Scientist: The target is a SUKH-4 family immunity protein from Streptomyces, possibly a single domain of it: MSFAVSPGELLGAFGLSGIVYFPLHEASGGSLDTRTAEFLCNVGLPDDFYFKSKASAGQEESINLAEWFGPGDGTLPEECRAWLVLSYFAASVIALDPETGKVYAFGEGEPLDSYVHLHRDVESLVYALFLFKKFEKSDHEDADVEEQVERLRAEIEAFDPLPFENDQSQWNLVLDEVIEGIW

The starting minibinder is: NLVEELKELEEALKQFFQELKFLFIRAMFEISLQGKNNQEEKEEALELFKELKEEIKEIIKEIREERKEAEQ

Here is the predicted structure of the unmutated complex.
Amino acid sequence: MSFAVSPGELLGAFGLSGIVYFPLHEASGGSLDTRTAEFLCNVGLPDDFYFKSKASAGQEESINLAEWFGPGDGTLPEECRAWLVLSYFAASVIALDPETGKVYAFGEGEPLDSYVHLHRDVESLVYALFLFKKFEKSDHEDADVEEQVERLRAEIEAFDPLPFENDQSQWNLVLDEVIEGIW
Amino acid sequence: NLVEELKELEEALKQFFQELKFLFIRAMFEISLQGKNNQEEKEEALELFKELKEEIKEIIKEIREERKEAEQ
Repeated sequence: MSFAVSPGELLGAFGLSGIVYFPLHEASGGSLDTRTAEFLCNVGLPDDFYFKSKASAGQEESINLAEWFGPGDGTLPEECRAWLVLSYFAASVIALDPETGKVYAFGEGEPLDSYVHLHRDVESLVYALFLFKKFEKSDHEDADVEEQVERLRAEIEAFDPLPFENDQSQWNLVLDEVIEGIW
Repeated sequence: NLVEELKELEEALKQFFQELKFLFIRAMFEISLQGKNNQEEKEEALELFKELKEEIKEIIKEIREERKEAEQ
């Protein structure tokens, strides 16, 4: 099994306490994308972007969007109800469709039907987060931040163009904030 | 030295804003996890955070301009 990020590489970037393994419950009755399950089982997710549902309550089970969003958040499209909350990133809830492996983003304060197809799959998501983490660890005081950001964008796009296809995507907003110094 | 003081100020402000961002994210998640109908509280918090982000962005921009002038 070959993924864009190895378990060792992810561990090296995020540390022992920065890796979590996302629970998937096959007893829920839905199809589960095999490559997604293998990735989550063997590689895992960074902790910085993993959402710990009711972490103060100690719950370890996955939460779907229908359970996550309350009445005041608006009407959740039927196709989204069973998608799973992965994390919070860039002022957005990041969700996984376990049947297809696709990764979506729901912007805070945006209509629930305006969500973005942000990543091809969790492998693409974690690869982008891995590259971004390495970028964050680099000393940028002596380098052109805009040039470094463009290199990062190019690496992510070479693997998956979805993160930057929407000009208002979470990744475009994050990289703008990095250039502006407010990330 | 003025250049070094401005660099330290920018780094301190960035770290301060990172802590605020973390607290804001946690507060928004806790509100959502409680299952309360508190949309007004969410909207007010979001607006305040957006205003604070803009103010900090302008301050960082000013610090960078002052540092460039001091380096000449």

The structures here are computed, so every effect on binding is a prediction rather than a measurement.

What does the replacement K21I do in the binder's first helix?

Colleague: The starting design has no reliable placement on the target, so K21 has no known partner. The variant ranks worse. It cannot be placed either, which leaves no contacts to explain the drop.

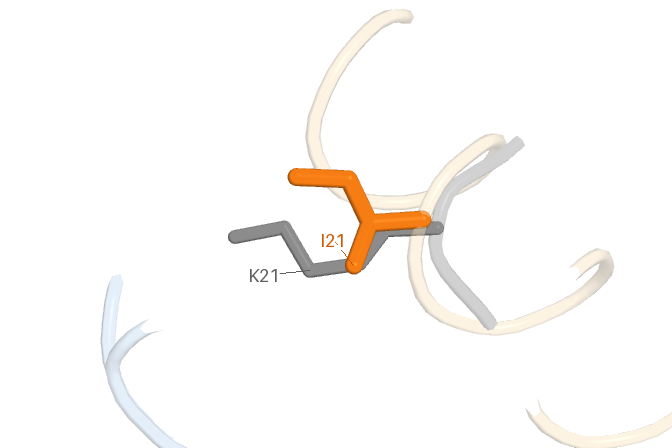
K21I, with the old binder laid onto the new pose and no target residue near enough to draw; close-ups show old side chains in gray, new ones in orange and target residues in blue. In every panel, a dashed line is a polar contact in that particular model; only those that persist from model to model count as bonds in the text.

Scientist: What about Q18K/Q39S, with one replacement in each helix?

Colleague: Neither glutamine has contacts that can be trusted. The pair ranks about level with the start, which remains the incumbent. Adding a positive charge and shortening a polar side chain leave the binder's position just as uncertain.

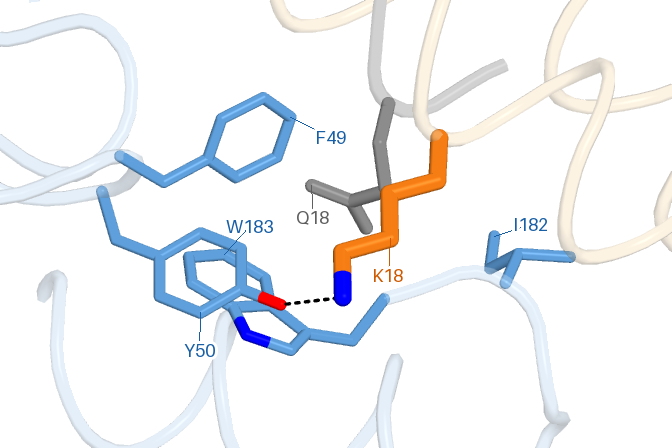
Q18K, shown with target residues F49, Y50, I182 and W183.

Scientist: And Q18F/F29T, both in the first helix?

Colleague: Again, the old residues have no established partners. This step ranks worse. In effect it moves an aromatic ring from one part of the helix to another, but without a dependable pose, the loss cannot be traced to either replacement.

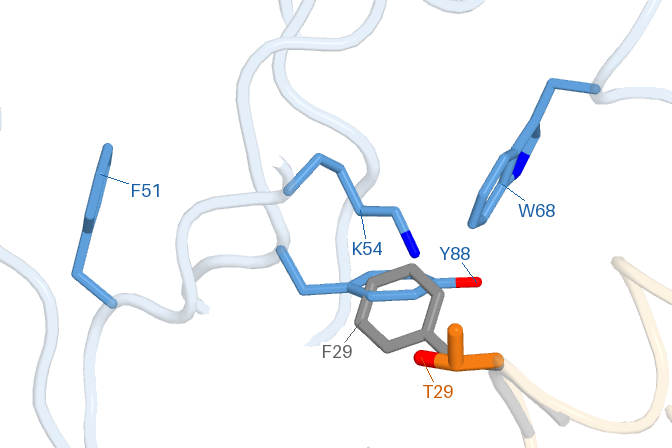
F29T, shown with target residues F51, K54, W68 and Y88.

Scientist: How does I60V fare in the second helix?

Colleague: What I60 touches is likewise unknown. The variant ranks better and becomes the incumbent. The binder now has a credible position, with V60 against the target's I182. Valine keeps isoleucine's branched, hydrophobic character with one carbon fewer, and may fit this spot more easily, though that contact alone hardly explains why the whole binder settles.

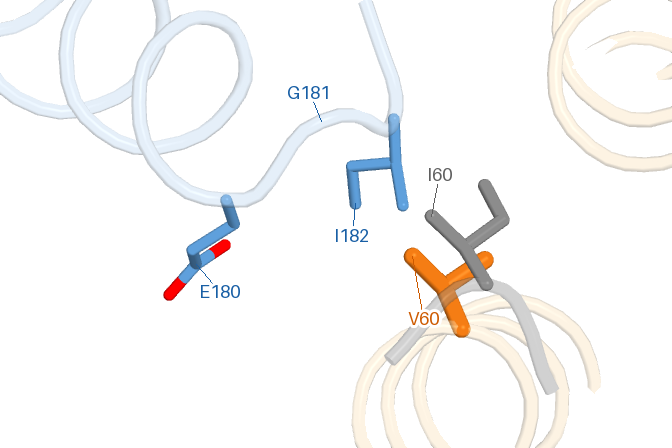
I60V, shown with target residues E180, G181 and I182.

Scientist: With V60 in place, what happens with L46Y?

Colleague: L46, in the second helix, rests against the target's E108. Tyrosine ranks better, so it is carried forward. Y46 keeps that contact and also reaches the target's A91. The larger ring probably covers more surface, and its hydroxyl may suit the surroundings of a glutamate better than a purely hydrophobic tip.

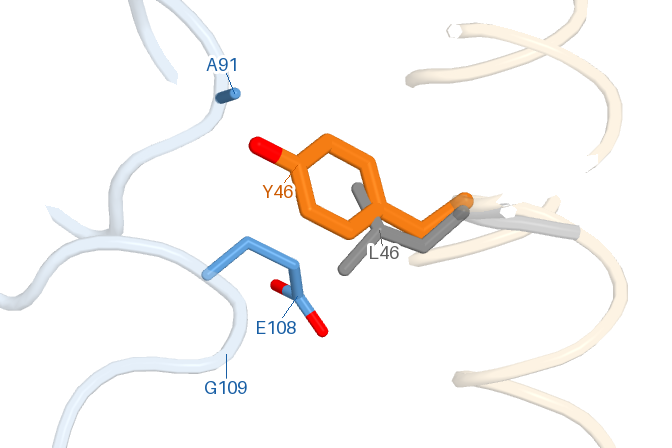
L46Y, shown with target residues A91, E108 and G109.

Scientist: What comes of F29I/K42E/V60A?

Colleague: The binder's F29 lies against the target's K52, S56, W68 and Y88. Its K42 forms a salt bridge with the target's D73, and V60 touches I182. The combination ranks far worse, and the binder loses its defined position. Each change is a plausible cause: I29 lacks the ring that met the aromatics, E42 would face a like charge, and A60 has less reach. This step cannot separate them.

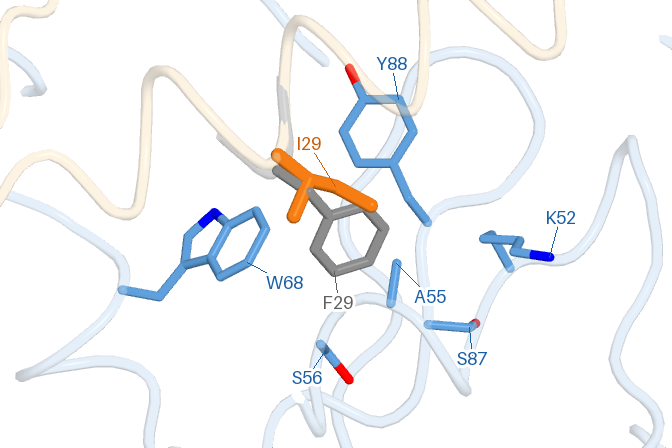
F29I, with the variant laid onto the earlier design's pose beside target residues K52, A55, S56, W68, S87 and Y88.

Scientist: What does N37G do in the loop between the helices?

Colleague: N37 touches the target's G70 and hydrogen-bonds to its D73. With glycine the design ranks far worse. G37 makes no lasting contact, and the first helix suffers too: the binder's K14, F24 and I25 lose touch with the target's I182, A91 and Y50, respectively. In this incumbent, the asparagine seems to be an anchor that helps hold distant parts in position.

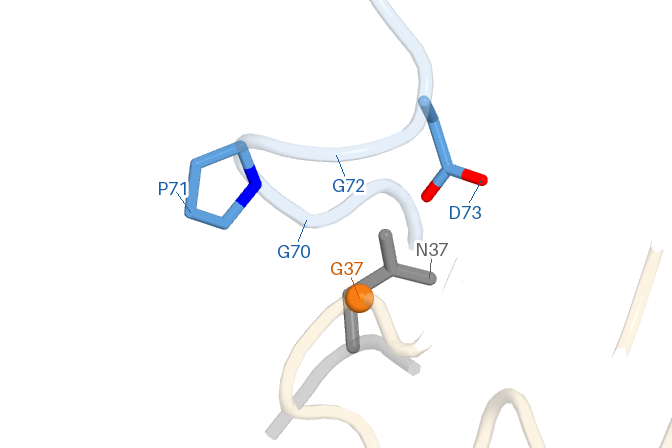
N37G, shown with target residues G70, P71, G72 and D73.

Scientist: How about K14V/I25K/F29H, along the first helix?

Colleague: K14 sits against the target's G181 and I182, and I25 against its Y50, K52 and Y88. F29 also meets K52 and Y88, along with S56 and W68. This variant ranks far worse and has no trustworthy placement. K25 would bring a positive charge to aromatic rings and a lysine, while H29 is smaller and more polar than phenylalanine. Both could disrupt hydrophobic packing, though V14 may share the blame.

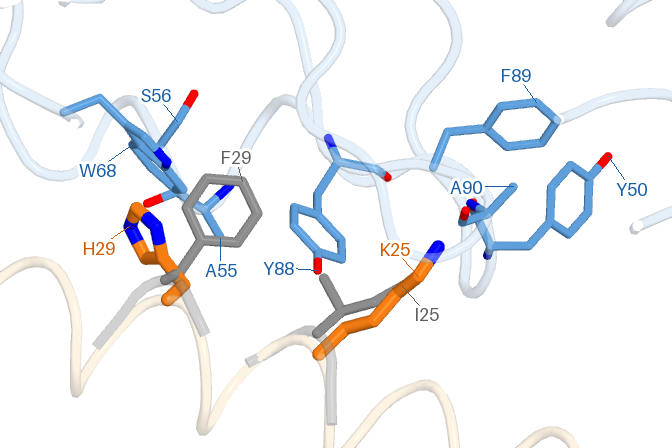
I25K and F29H, with the variant laid onto the earlier design's pose beside target residues Y50, A55, S56, W68, Y88, F89 and A90.

Scientist: And S32I/V60W?

Colleague: S32, late in the first helix, touches the target's W68, and V60 is still on I182. Together the replacements rank far worse, with the pose again uncertain. Both add bulk, so crowding is a reasonable guess. Tryptophan looks especially suspect where even isoleucine ranks below valine, but it is not tested alone.

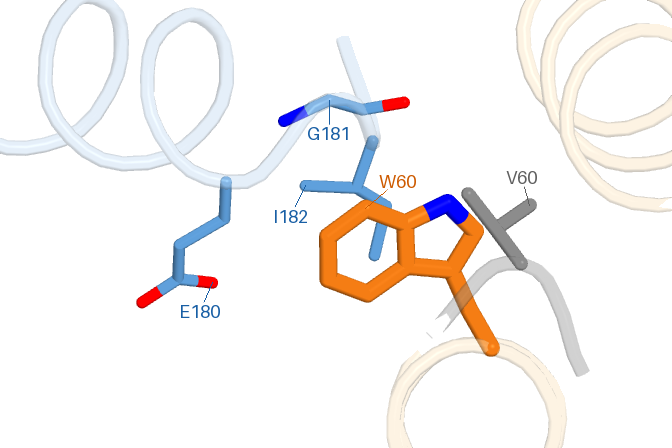
V60W, shown with target residues E180, G181 and I182.

Scientist: What is the effect of K21M?

Colleague: In the incumbent, K21 forms a salt bridge with the target's E177. Methionine ranks far worse, and the binder can no longer be placed reliably. It has a similar length to lysine but no charge, suggesting that this design depends on the ion pair and that methionine offers too little in exchange.

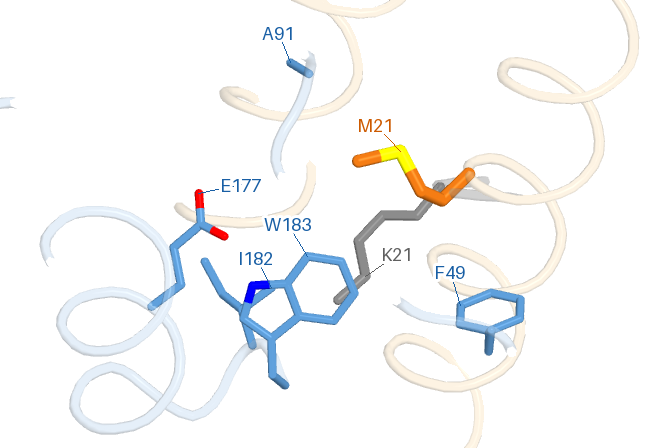
K21M, shown with target residues F49, A91, E177, I182 and W183.

Scientist: Where does S32V/K42R land?

Colleague: S32 contacts the target's W68, and K42 pairs with its D73. This step ranks better and gives a new incumbent. V32 stays on W68, while R42 bridges to both D73 and E108. The binder's F22 and Q39 gain contact with the target's K52 and D73, respectively, as its L33 leaves W68. Valine probably offers the tryptophan a compact hydrophobic surface, and arginine's broad charged end can span neighboring carboxylates. Either or both could account for the gain.

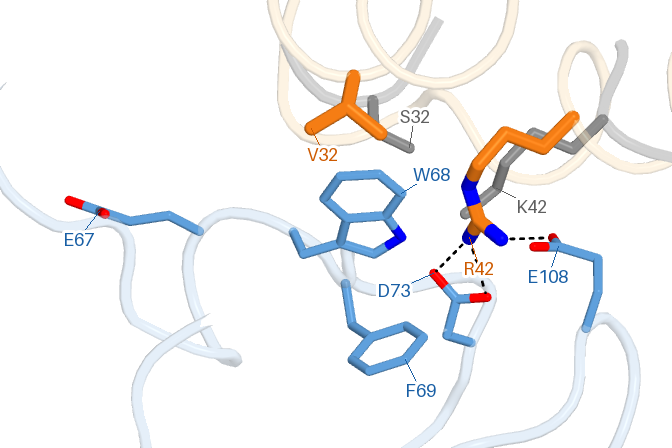
K42R and S32V, shown with target residues E67, W68, F69, D73 and E108.

Scientist: On that incumbent, what about K21L/N37G/Q39S?

Colleague: K21 now touches the target's F49 as well as pairing with E177. N37 only grazes the target's P71, and Q39 lies against its G72 and D73. The variant ranks better, and all three replacements are kept. L21 nestles among the target's F49, Y50 and W183, S39 retains G72, and G37 has no persistent partner. The binder's F17, M28 and I56 also gain contacts, with W183, W68 and I182, respectively.

Scientist: How does that fit with the earlier results at 21 and 37?

Colleague: The background differs. N37 has already lost its hydrogen bond to D73, so removing it probably costs little now. Leucine may repay the lost salt bridge by fitting the aromatic cluster. But isoleucine and methionine rank worse in earlier designs, so hydrophobicity alone is no explanation. Shape or the accompanying replacements could matter, and leucine cannot take sole credit.

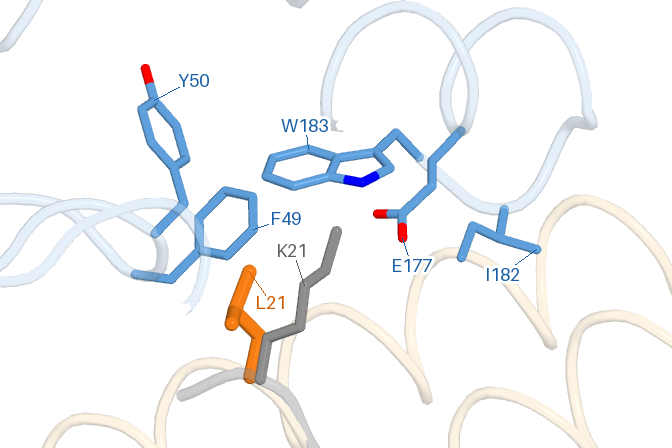
K21L, shown with target residues F49, Y50, E177, I182 and W183.

Scientist: What does Q18R/F22S do from there?

Colleague: Both old residues lie in the first helix and touch the target's F49. The ranking is essentially unchanged, so the incumbent stays. R18 and S22 both keep that contact, and R18 adds a salt bridge to the target's E136. The new bridge might offset the loss of the ring, or neither might matter much.

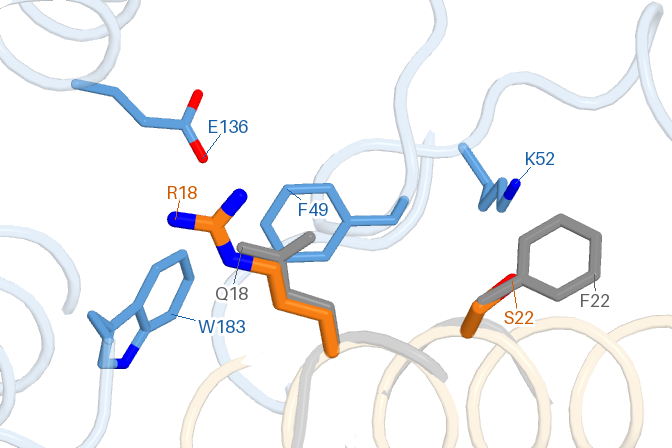
Q18R and F22S, shown with target residues F49, K52, E136 and W183.

Scientist: And R26D, in the same helix?

Colleague: R26 has no regular partner on the target. Reversing its charge ranks about the same and is not kept. D26 does form a salt bridge with the target's K52, but an exposed ion pair may barely repay the cost of displacing water.

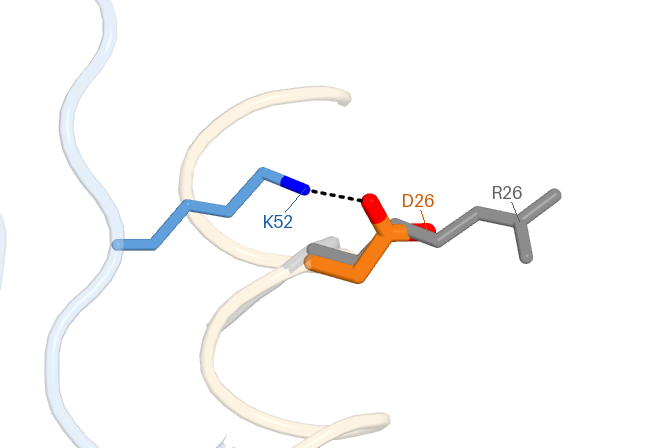
R26D, shown with target residue K52.

Scientist: What about Q18R by itself?

Colleague: Q18 rests on the target's F49, and replacing it ranks on a par with the incumbent. R18 again touches F49 and pairs with E136. That bridge brings no evident net gain, which suggests that F22S costs little in the paired step.

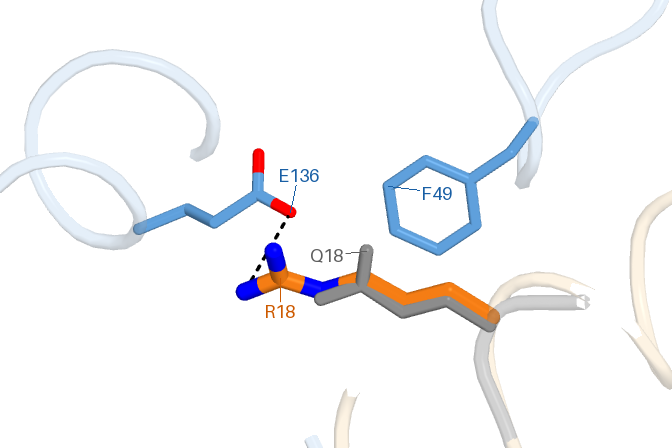
Q18R, shown with target residues F49 and E136.

Scientist: Which design is best overall?

Colleague: The one carrying K21L/S32V/N37G/Q39S/K42R/L46Y/I60V, which ranks far better than the start and has a confidently predicted interface: NLVEELKELEEALKQFFQELLFLFIRAMFEIVLQGKGNSEEREEAYELFKELKEEIKEIVKEIREERKEAEQ

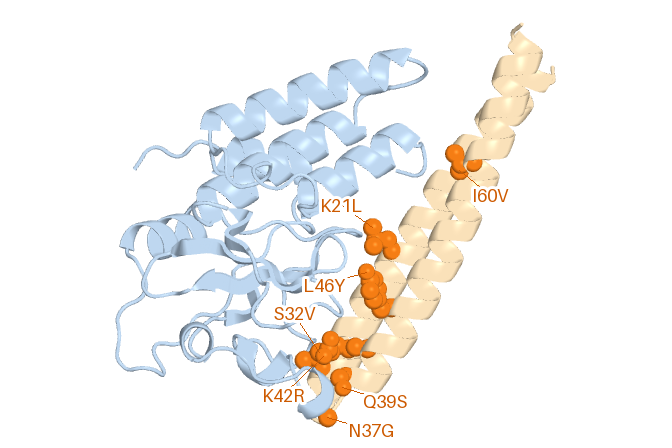
The whole final complex, with the target in pale blue, the binder in pale orange and side chains that differ from the start as orange spheres.

Scientist: So what does this target want from a binder?

Colleague: The predictions favor a hydrophobic first helix laid across the target's aromatic residues. The binder's F17 and L21 meet W183, with L21 also reaching F49 and Y50. F24, I25, M28 and F29 gather around the target's Y88, and M28, F29 and a compact V32 cover its W68.

On the second helix, they favor tyrosine at 46 against the target's A91 and E108, and valine at 60 beside its I182. Positive side chains complement the acidic surroundings: the binder's R42 pairs with D73 and E108, K53 and K57 with E177, K57 also with E180, and R67 with D142. R64 hydrogen-bonds to the backbone of the target's I179 and E180. Apart from R42, these charged residues are supported only by their modeled contacts.

The predictions argue against charge at 25, losing phenylalanine at 29, an acid at 42, and very small or bulky residues at 60, though all that evidence comes from combined replacements. Extra salt bridges from 18 or 26 bring no predicted benefit. Avoid removing a polar anchor such as K21 or N37 while the pose still appears to depend on it, and reconsider it once the surrounding contacts change.